# An antibody Fv against KhpA: reading the interface through its variants

KhpA is a bacterial RNA-binding protein, and the sequence used here may cover just one domain of it. The site addressed by the antibody spans helices, neighbouring strands and their connecting loops.

Target sequence: MRYFLELVLQRLIRHPDDVDLRQIEETGHTTFQISVHPEDIGRVIGRNGKTINAIRGVLNAAGSRSDTRVTVQLFENSAA

Starting Fv: VH: QVQLQESGAGLVKPSETLSLTCGVAGGSISDHDWSWIRQPPGKGLEWIGEINIFGVTNYNPSLKSRVTISVDTSKSQFSLKLSSVTAADTAVYYCARLFQGLENNIGLDYWGQGTLVTVSS VL: DIQMTQSPSILSASVGDRVTITCRASQSIKKFLAWYQQKPGKAPTLVIYDASTLQSGVPSRFSGTESGTEFTLTISSLQPDDFATYYCQQLHSTHLTFGQGTKLEIK

Backbone model:
Amino acid sequence: MRYFLELVLQRLIRHPDDVDLRQIEETGHTTFQISVHPEDIGRVIGRNGKTINAIRGVLNAAGSRSDTRVTVQLFENSAA
Amino acid sequence: QVQLQESGAGLVKPSETLSLTCGVAGGSISDHDWSWIRQPPGKGLEWIGEINIFGVTNYNPSLKSRVTISVDTSKSQFSLKLSSVTAADTAVYYCARLFQGLENNIGLDYWGQGTLVTVSS
Amino acid sequence: DIQMTQSPSILSASVGDRVTITCRASQSIKKFLAWYQQKPGKAPTLVIYDASTLQSGVPSRFSGTESGTEFTLTISSLQPDDFATYYCQQLHSTHLTFGQGTKLEIK
């Protein structure tokens, strides 16, 4: 799951030094917290949310195999 | 506006398969997760299961052996099949959309009107 | 499975009352909790998500709070339209469990 998300973000973002990816593991639930540069947020979301929803769909497909729900939280970093 | 409508037979014989379809209007079925919920008369809500945008399903463990949820994107529909029904499966059946926000799966934000299915000889 | 226990099962109140309904999870569900309102013969409607966030179009007299595994729905000044059955639902696991419901009735 984490490697998939890292690969996808590398292809979507233009400010890799401003990316923060945190993974929180709980029984039956995994949360990914993604912080990106304000200029990258739109690329991660995609038109009408299609990109972020596709990311969520793939992660939850993998999670369902291990009876785990996956949440993806997306945040903007402050522009410095 | 997203609109959901359940359709299917309102009467099903014991041991047969309950089959329902939810039509989705005013939105793209391939962009969301979709759920079935039921409510026996005078009782509470019971989650049956869900299907995600890639066709991957999660089911209520107590029903899992009898439940199939599927999606037909060309018809903008998703469906429920519940096999080997008994009188205990008599309920109002709802279809619903699972809303996904930026931070979380939020909840079931659009519901169909519901359809009563009676299991009787 | 995560069990969701609501209390009370039935609550009698008058227009203008402040009422609270409680939902307790059998384990941590973080903020992955929704509240629904259901009127007789109607489908449920989403009232609160993420434990405390009001759904669009929901009156500000509705509020939600969380403390550990205990979640509370509050209506600050009950209106005639608020008499209904209320359900909580956890969205933390792959089995999205509902509470058993709380019926809010006219006293």

Binder residues carry H: for the heavy chain or L: for the light chain, and target residues have no prefix. Numbering runs sequentially along each chain and follows no antibody scheme. Every structure and every effect on binding described here is predicted by computation, not measured.

The helical side of the site includes I45, K50, N53, R56, G57 and N60. The strands present E26, H29, R69, T71, L74 and F75, with D67 and T68 in a loop. Each variant is built on and compared with the template, meaning the best design so far.

## The CDR loops facing E26, H29 and K50

The first variant combines L:K30->Y in CDR-L1 with L:H92->D in CDR-L3, and is predicted to diminish binding greatly. In the template, L:K30 forms a salt bridge with E26, while L:H92 rests against H29 and hydrogen-bonds to it through its own backbone. The variant cannot be placed reliably on the target, so its contacts are unknown. Removing a positive charge and adding a negative one near E26 may be unfavourable, but neither replacement can be blamed alone.

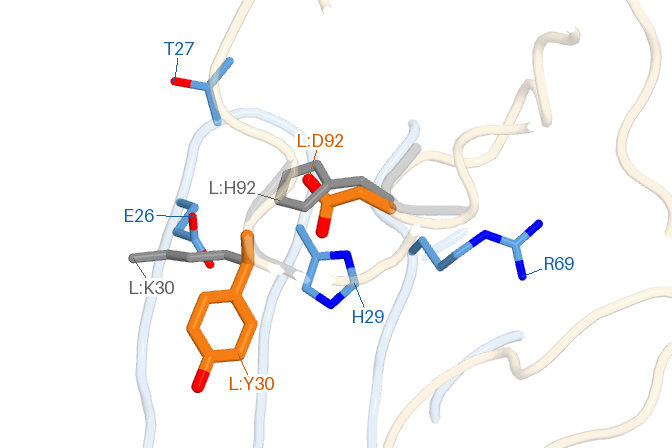
L:K30->Y and L:H92->D are laid onto the template's pose near E26, T27, H29 and R69, with old side chains gray, new ones orange and target residues blue. Here and below, any dashes link polar atoms that lie close in one sampled model; a bond that most other predictions lack is treated as absent in the text.

H:D31->F, in CDR-H1, is predicted to diminish binding sharply. The aspartate lies against K50, whereas the phenylalanine variant yields no dependable model of the complex. A small acidic side chain plausibly suits the neighbourhood of a lysine better than a large nonpolar ring does. The starting design remains the template.

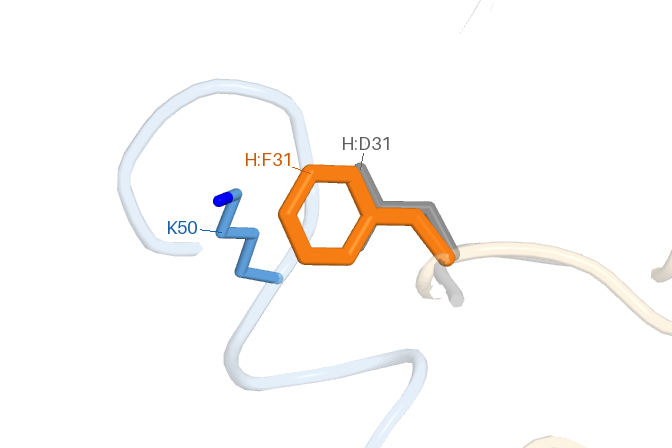
H:D31->F is shown beside K50, with the variant laid onto the template's pose.

## The helix around N60 and the surrounding CDRs

In CDR-H2, H:N52->L is predicted to boost binding, and this variant becomes the template. The asparagine hydrogen-bonds to the backbone of G57. The leucine instead sits against N60, and its neighbour H:I53 gains contact with N53 and G57. Hydrogen bonds from H:N58 to S64 and from the H:L102 backbone to R56 disappear, as does the packing of L:T94 against D67. A closer fit along the helix seems to outweigh these losses.

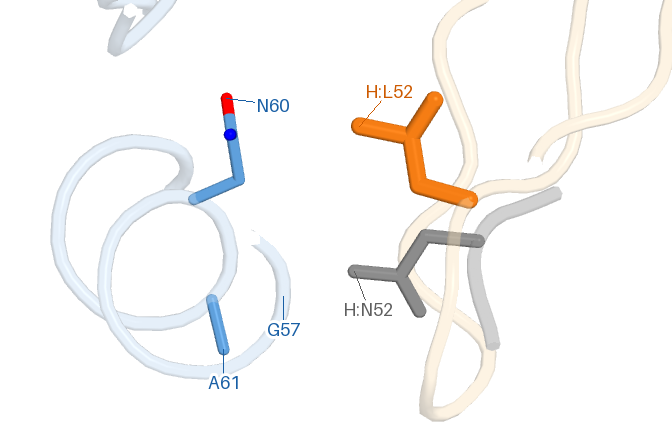
H:N52->L is shown with G57, N60 and A61.

L:K31->R, in CDR-L1, leaves predicted binding about the same and is not kept. Neither lysine nor arginine holds a lasting contact with the target, and the charge is conserved. A backbone hydrogen bond from H:Q100 to R56 appears elsewhere without evident benefit.

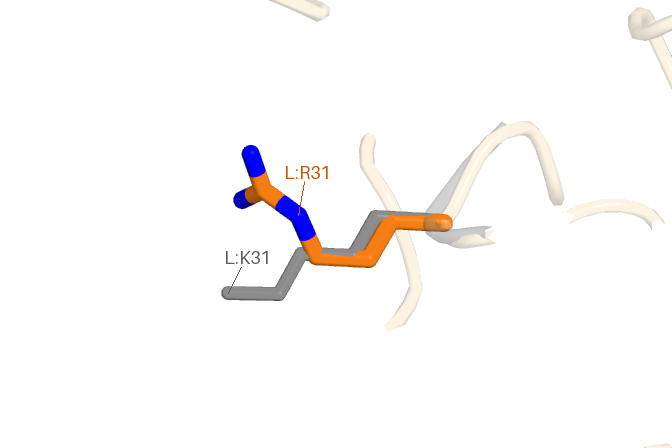
L:K31->R is shown, with no target residue near enough to draw.

The replacement H:L98->G, at the base of CDR-H3, is predicted to diminish binding. The leucine only grazes R69, and glycine makes no stable contact. Farther away, H:D31 loses its packing against K50, and the main chains of H:L102 and L74 lose their hydrogen bond. The leucine may support the shape of the loop, a job that flexible glycine would do poorly.

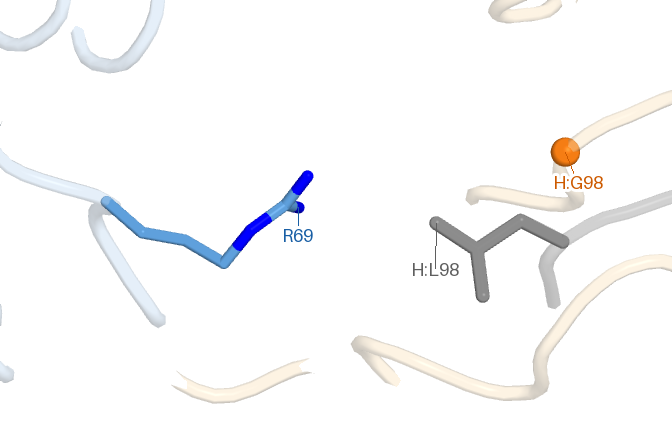
H:L98->G is shown next to R69.

Pairing H:D33->Y in CDR-H1 with L:T94->S in CDR-L3 is predicted to diminish binding by a wide margin. At H:33, a salt bridge with R56 gives way to a hydrogen bond with N60. L:T94 hydrogen-bonds to D67 and lies against T68 and R69, while the serine merely brushes D67 and R69.

Elsewhere, hydrogen bonds to S64 and R56 return, but packing against K50 and R56 is lost, along with the main-chain bond to L74. Trading a charge partner for a bulky ring is a plausible cost, although this variant cannot separate the replacements.

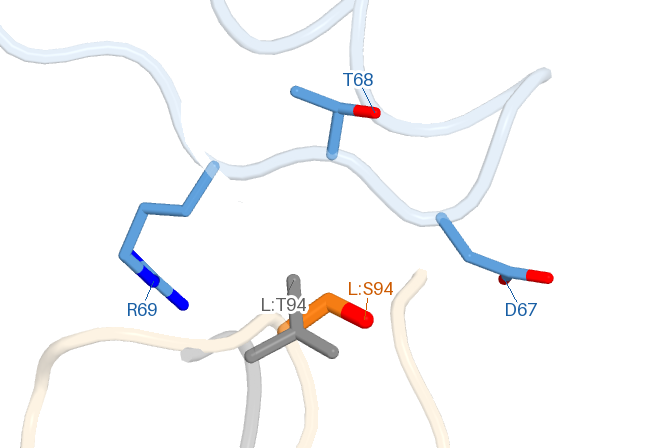
L:T94->S is shown with D67, T68 and R69.

Back in CDR-H2, H:L52->Y is predicted to diminish binding strongly. Both side chains pack against N60, so the contacts do not explain the difference. Since leucine also outperforms asparagine, the position may prefer a medium-sized aliphatic group. H:L52 stays.

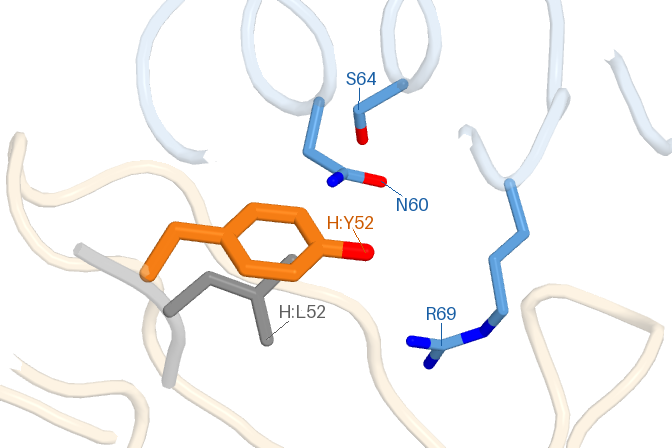
H:L52->Y is shown with N60, S64 and R69.

## CDR-L1 and CDR-H3

Together, H:N105->L in CDR-H3 and L:K30->S in CDR-L1 are predicted to boost binding, and both pass into the template. H:N105 has no persistent partner, while the leucine lightly touches R69 and T71. The serine gives up the salt bridge to E26 and keeps only a glancing contact.

H:E103 now packs against F75, and the H:L102 backbone regains its hydrogen bond to R56. Meanwhile H:D31 loses its packing against K50, and L:H92 loses a hydrogen bond to E26. The gain belongs to the pair, but it shows that the salt bridge to E26 is dispensable in this setting.

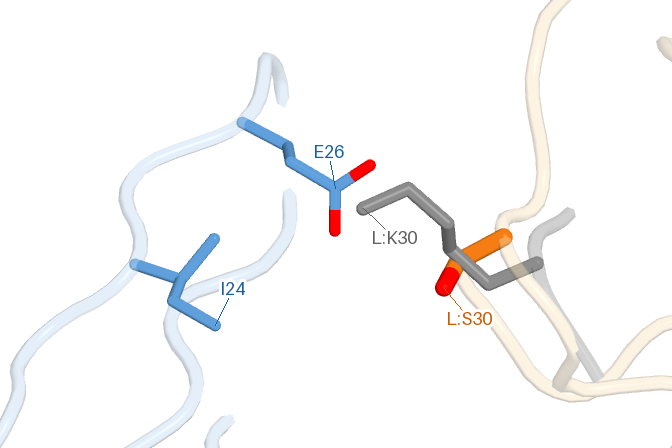
L:K30->S is shown with I24 and E26.

L:F32->V, in CDR-L1, is predicted to diminish binding. The ring lies against H29 and T71, whereas valine keeps no regular contact. H:I53 also parts from G57, and L:L96 from R69. New hydrogen bonds to S64 and Q73, and closer packing of H:L105 against R69, do not compensate. A short side chain that branches close to the backbone may fit poorly here.

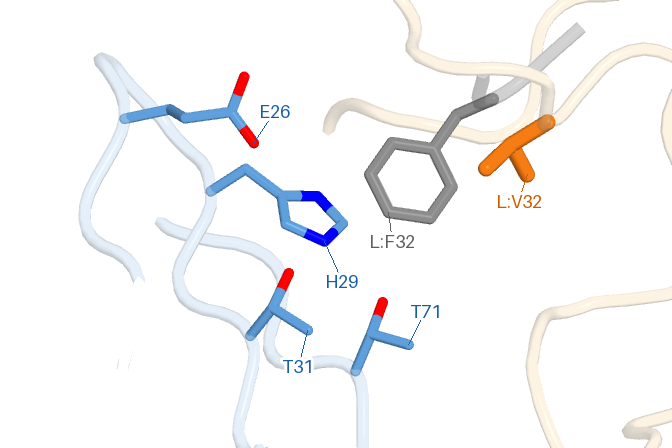
L:F32->V is shown with E26, H29, T31 and T71.

On the current template, L:K31->R makes no appreciable difference to predicted binding. Both side chains at this CDR-L1 position again lack a steady partner. H:D31 recovers its contact with K50, but the template keeps its lysine.

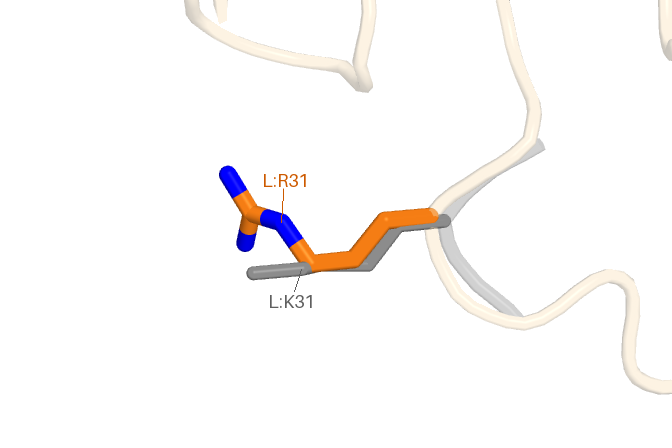
L:K31->R appears without target residues, as none is close enough to draw.

With H:G101->D in CDR-H3, predicted binding holds roughly level. The glycine backbone hydrogen-bonds to R56, while the aspartate makes no lasting contact. The bond from H:L102 to R56 also goes, as does the packing of L:F32 against T71. These contacts may contribute little, or their loss may be offset in a way that is not visible. Glycine is retained.

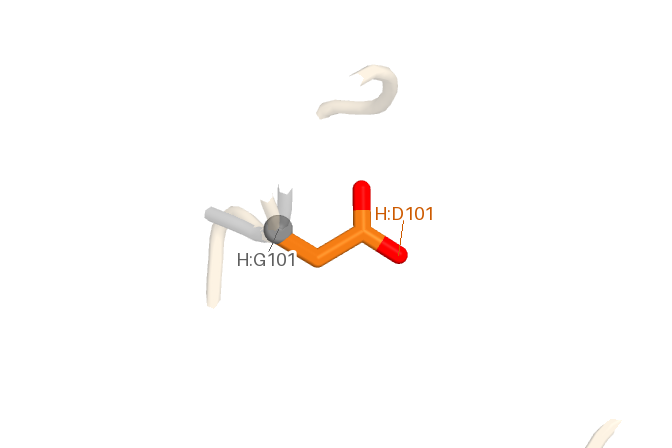
H:G101->D is shown, with no target residue in drawing range.

## The helix face at G57 and the loop at D67

H:F54->G, in CDR-H2, is predicted to boost binding and is carried forward. The phenylalanine covers A54, G57 and V58, whereas glycine scarcely reaches G57. The neighbouring contacts rearrange: H:I53 leaves G57 and gains a backbone hydrogen bond to N60, and H:V56 moves from A61 to N60 and S64. H:D31 loses a backbone hydrogen bond to N53.

Removing the ring, or adding the backbone freedom of glycine, may let the loop settle better around N60. A side chain can make extensive contact and still not be the best choice for its loop.

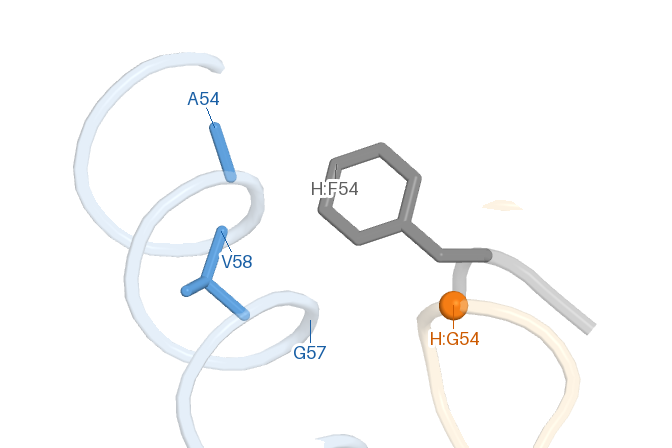
H:F54->G is shown with A54, G57 and V58.

Made alone, L:T94->S in CDR-L3 leaves predicted binding essentially unchanged and is not adopted. Serine preserves the hydrogen bond to D67 but not the packing against T68 and R69, so the methyl group of threonine seems to add little. This points toward H:D33->Y as the costly member of the earlier pair, though the template has since changed.

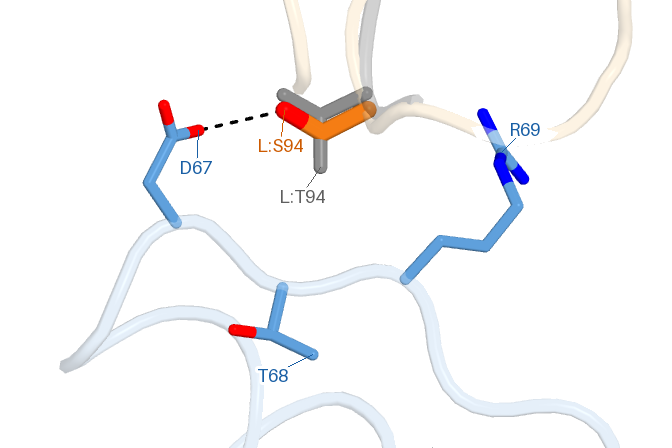
L:T94->S is shown beside D67, T68 and R69.

## The edges of the site near F75, K50 and H29

In CDR-H3, H:E103->S is predicted neither to boost nor to diminish binding. Serine lies against F75 as glutamate does, although H:Q100 loses contact with T71. The position appears to need neither length nor a negative charge, and the template stands.

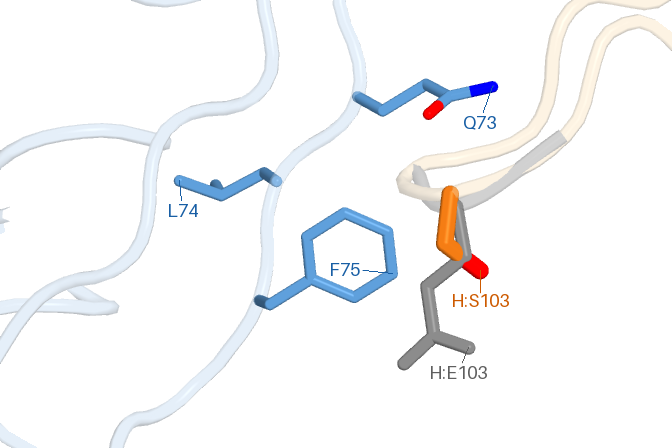
H:E103->S is shown with Q73, L74 and F75.

Predicted binding stays much the same with H:S30->D in CDR-H1. The serine just reaches K50, and the aspartate finds no stable partner. Placing an acid near a lysine does not guarantee a salt bridge. Serine remains.

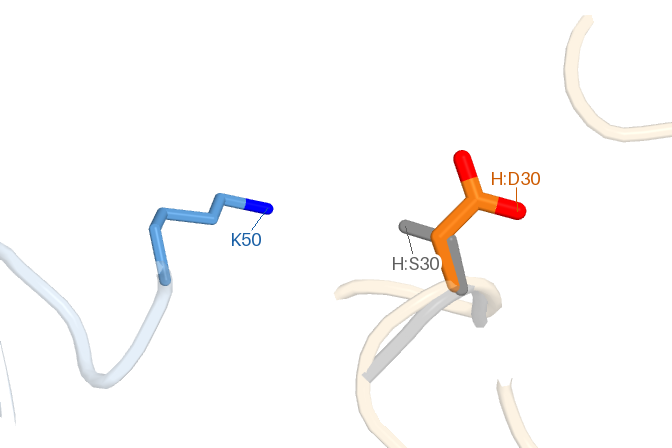
H:S30->D is shown near K50.

H:E103->R reverses a charge in CDR-H3 and has little effect on predicted binding. Arginine maintains the contact with F75 and adds a backbone hydrogen bond to Q73. Acidic, neutral and basic residues thus fare alike, which suggests that charge matters little here. Glutamate stays in the template.

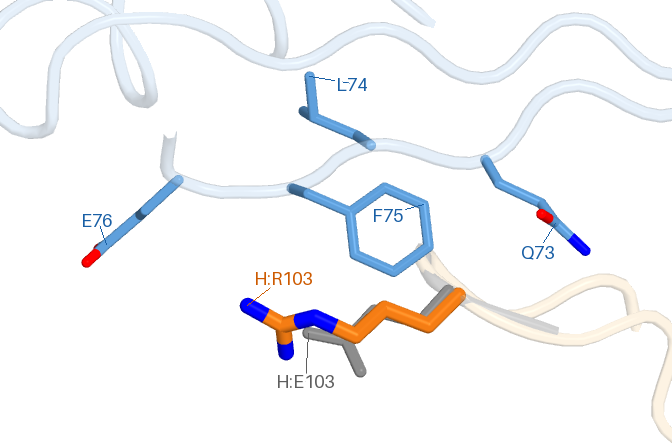
H:E103->R is shown with Q73, L74, F75 and E76.

L:F32->N, in CDR-L1, comes out about even in predicted binding and is not taken up. In this template the ring packs only against H29, which asparagine touches lightly. An aromatic residue is therefore apparently not essential. The earlier result with valine may reflect its shape, or the older template, in which the ring also meets T71.

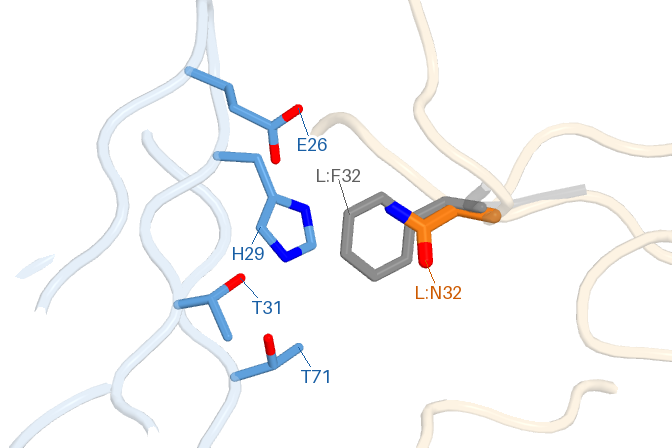
L:F32->N is shown with E26, H29, T31 and T71.

## CDR-H1 opposite N60

H:D33->W is predicted to diminish binding severely. The aspartate makes only marginal contact with N60 in this template. Tryptophan presses against N60, while H:L52 loses its packing there and H:I53 loses both its backbone bond to N60 and its contact with N53. Added contacts with A61, R56 and Q73 do not make up for this.

The large ring probably displaces CDR-H2 from the helix. Poor tolerance of bulk at H:33 would also fit the variant carrying tyrosine there.

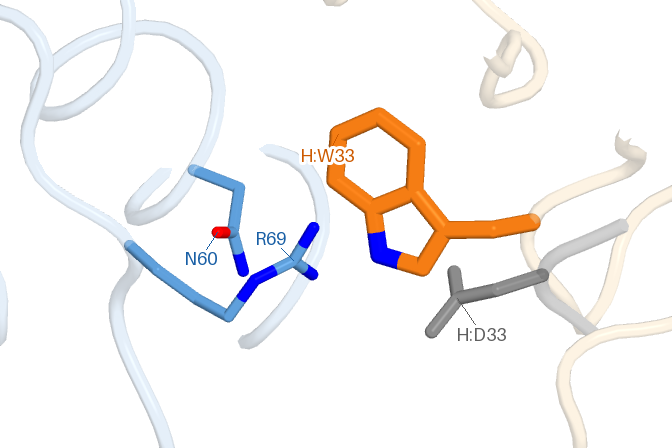
H:D33->W is shown with N60 and R69.

## The whole interface

The best design overall carries H:N52->L, H:F54->G, H:N105->L and L:K30->S. Together, these replacements are predicted to boost binding greatly over the starting Fv, and the interface is modelled with confidence.

Final Fv: VH: QVQLQESGAGLVKPSETLSLTCGVAGGSISDHDWSWIRQPPGKGLEWIGEILIGGVTNYNPSLKSRVTISVDTSKSQFSLKLSSVTAADTAVYYCARLFQGLENLIGLDYWGQGTLVTVSS VL: DIQMTQSPSILSASVGDRVTITCRASQSISKFLAWYQQKPGKAPTLVIYDASTLQSGVPSRFSGTESGTEFTLTISSLQPDDFATYYCQQLHSTHLTFGQGTKLEIK

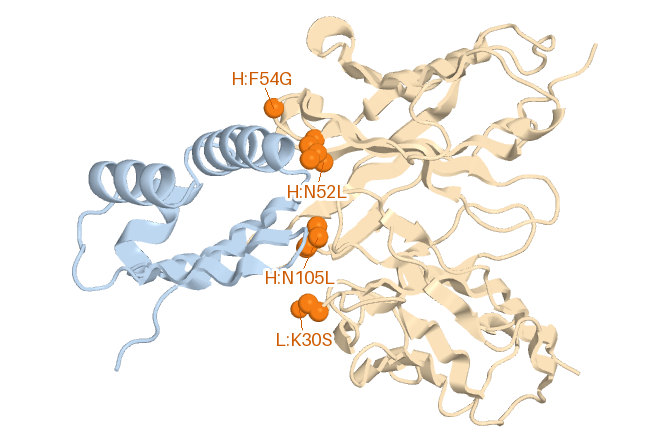
The final complex is shown with the target pale blue, the binder pale orange and the side chains that differ from the start as orange spheres.

Along the helical side of KhpA, the predictions favor a compact CDR-H2: leucine at H:52 and glycine at H:54, with the aliphatic H:I53 and H:V56 lying against N53, N60 and S64. They also favor keeping small acidic residues at H:33 and H:31, the latter forming a salt bridge with K50 and a hydrogen bond with N53. In CDR-H3, leucine is preferred to glycine at H:98, and H:L105 is favored jointly with L:S30 in CDR-L1.

The modelled interface also rests on residues that are never varied alone. H:L102 packs against I45 and pairs its backbone with L74, and H:Q100 lies against R56 and T71. R69 is held by the acidic H:E50, the backbone of L:S93 and the nonpolar L:L96, while L:H92 engages E26, T27 and H29.

There is more freedom at L:94, where threonine or serine can hydrogen-bond to D67, and the replacements tried at H:30, H:101, H:103 and L:31 make little difference. The predictions argue against valine at L:32, against combining L:Y30 with L:D92, and most consistently against large aromatic side chains at H:31, H:33, H:52 and H:54, where the heavy chain meets the helix.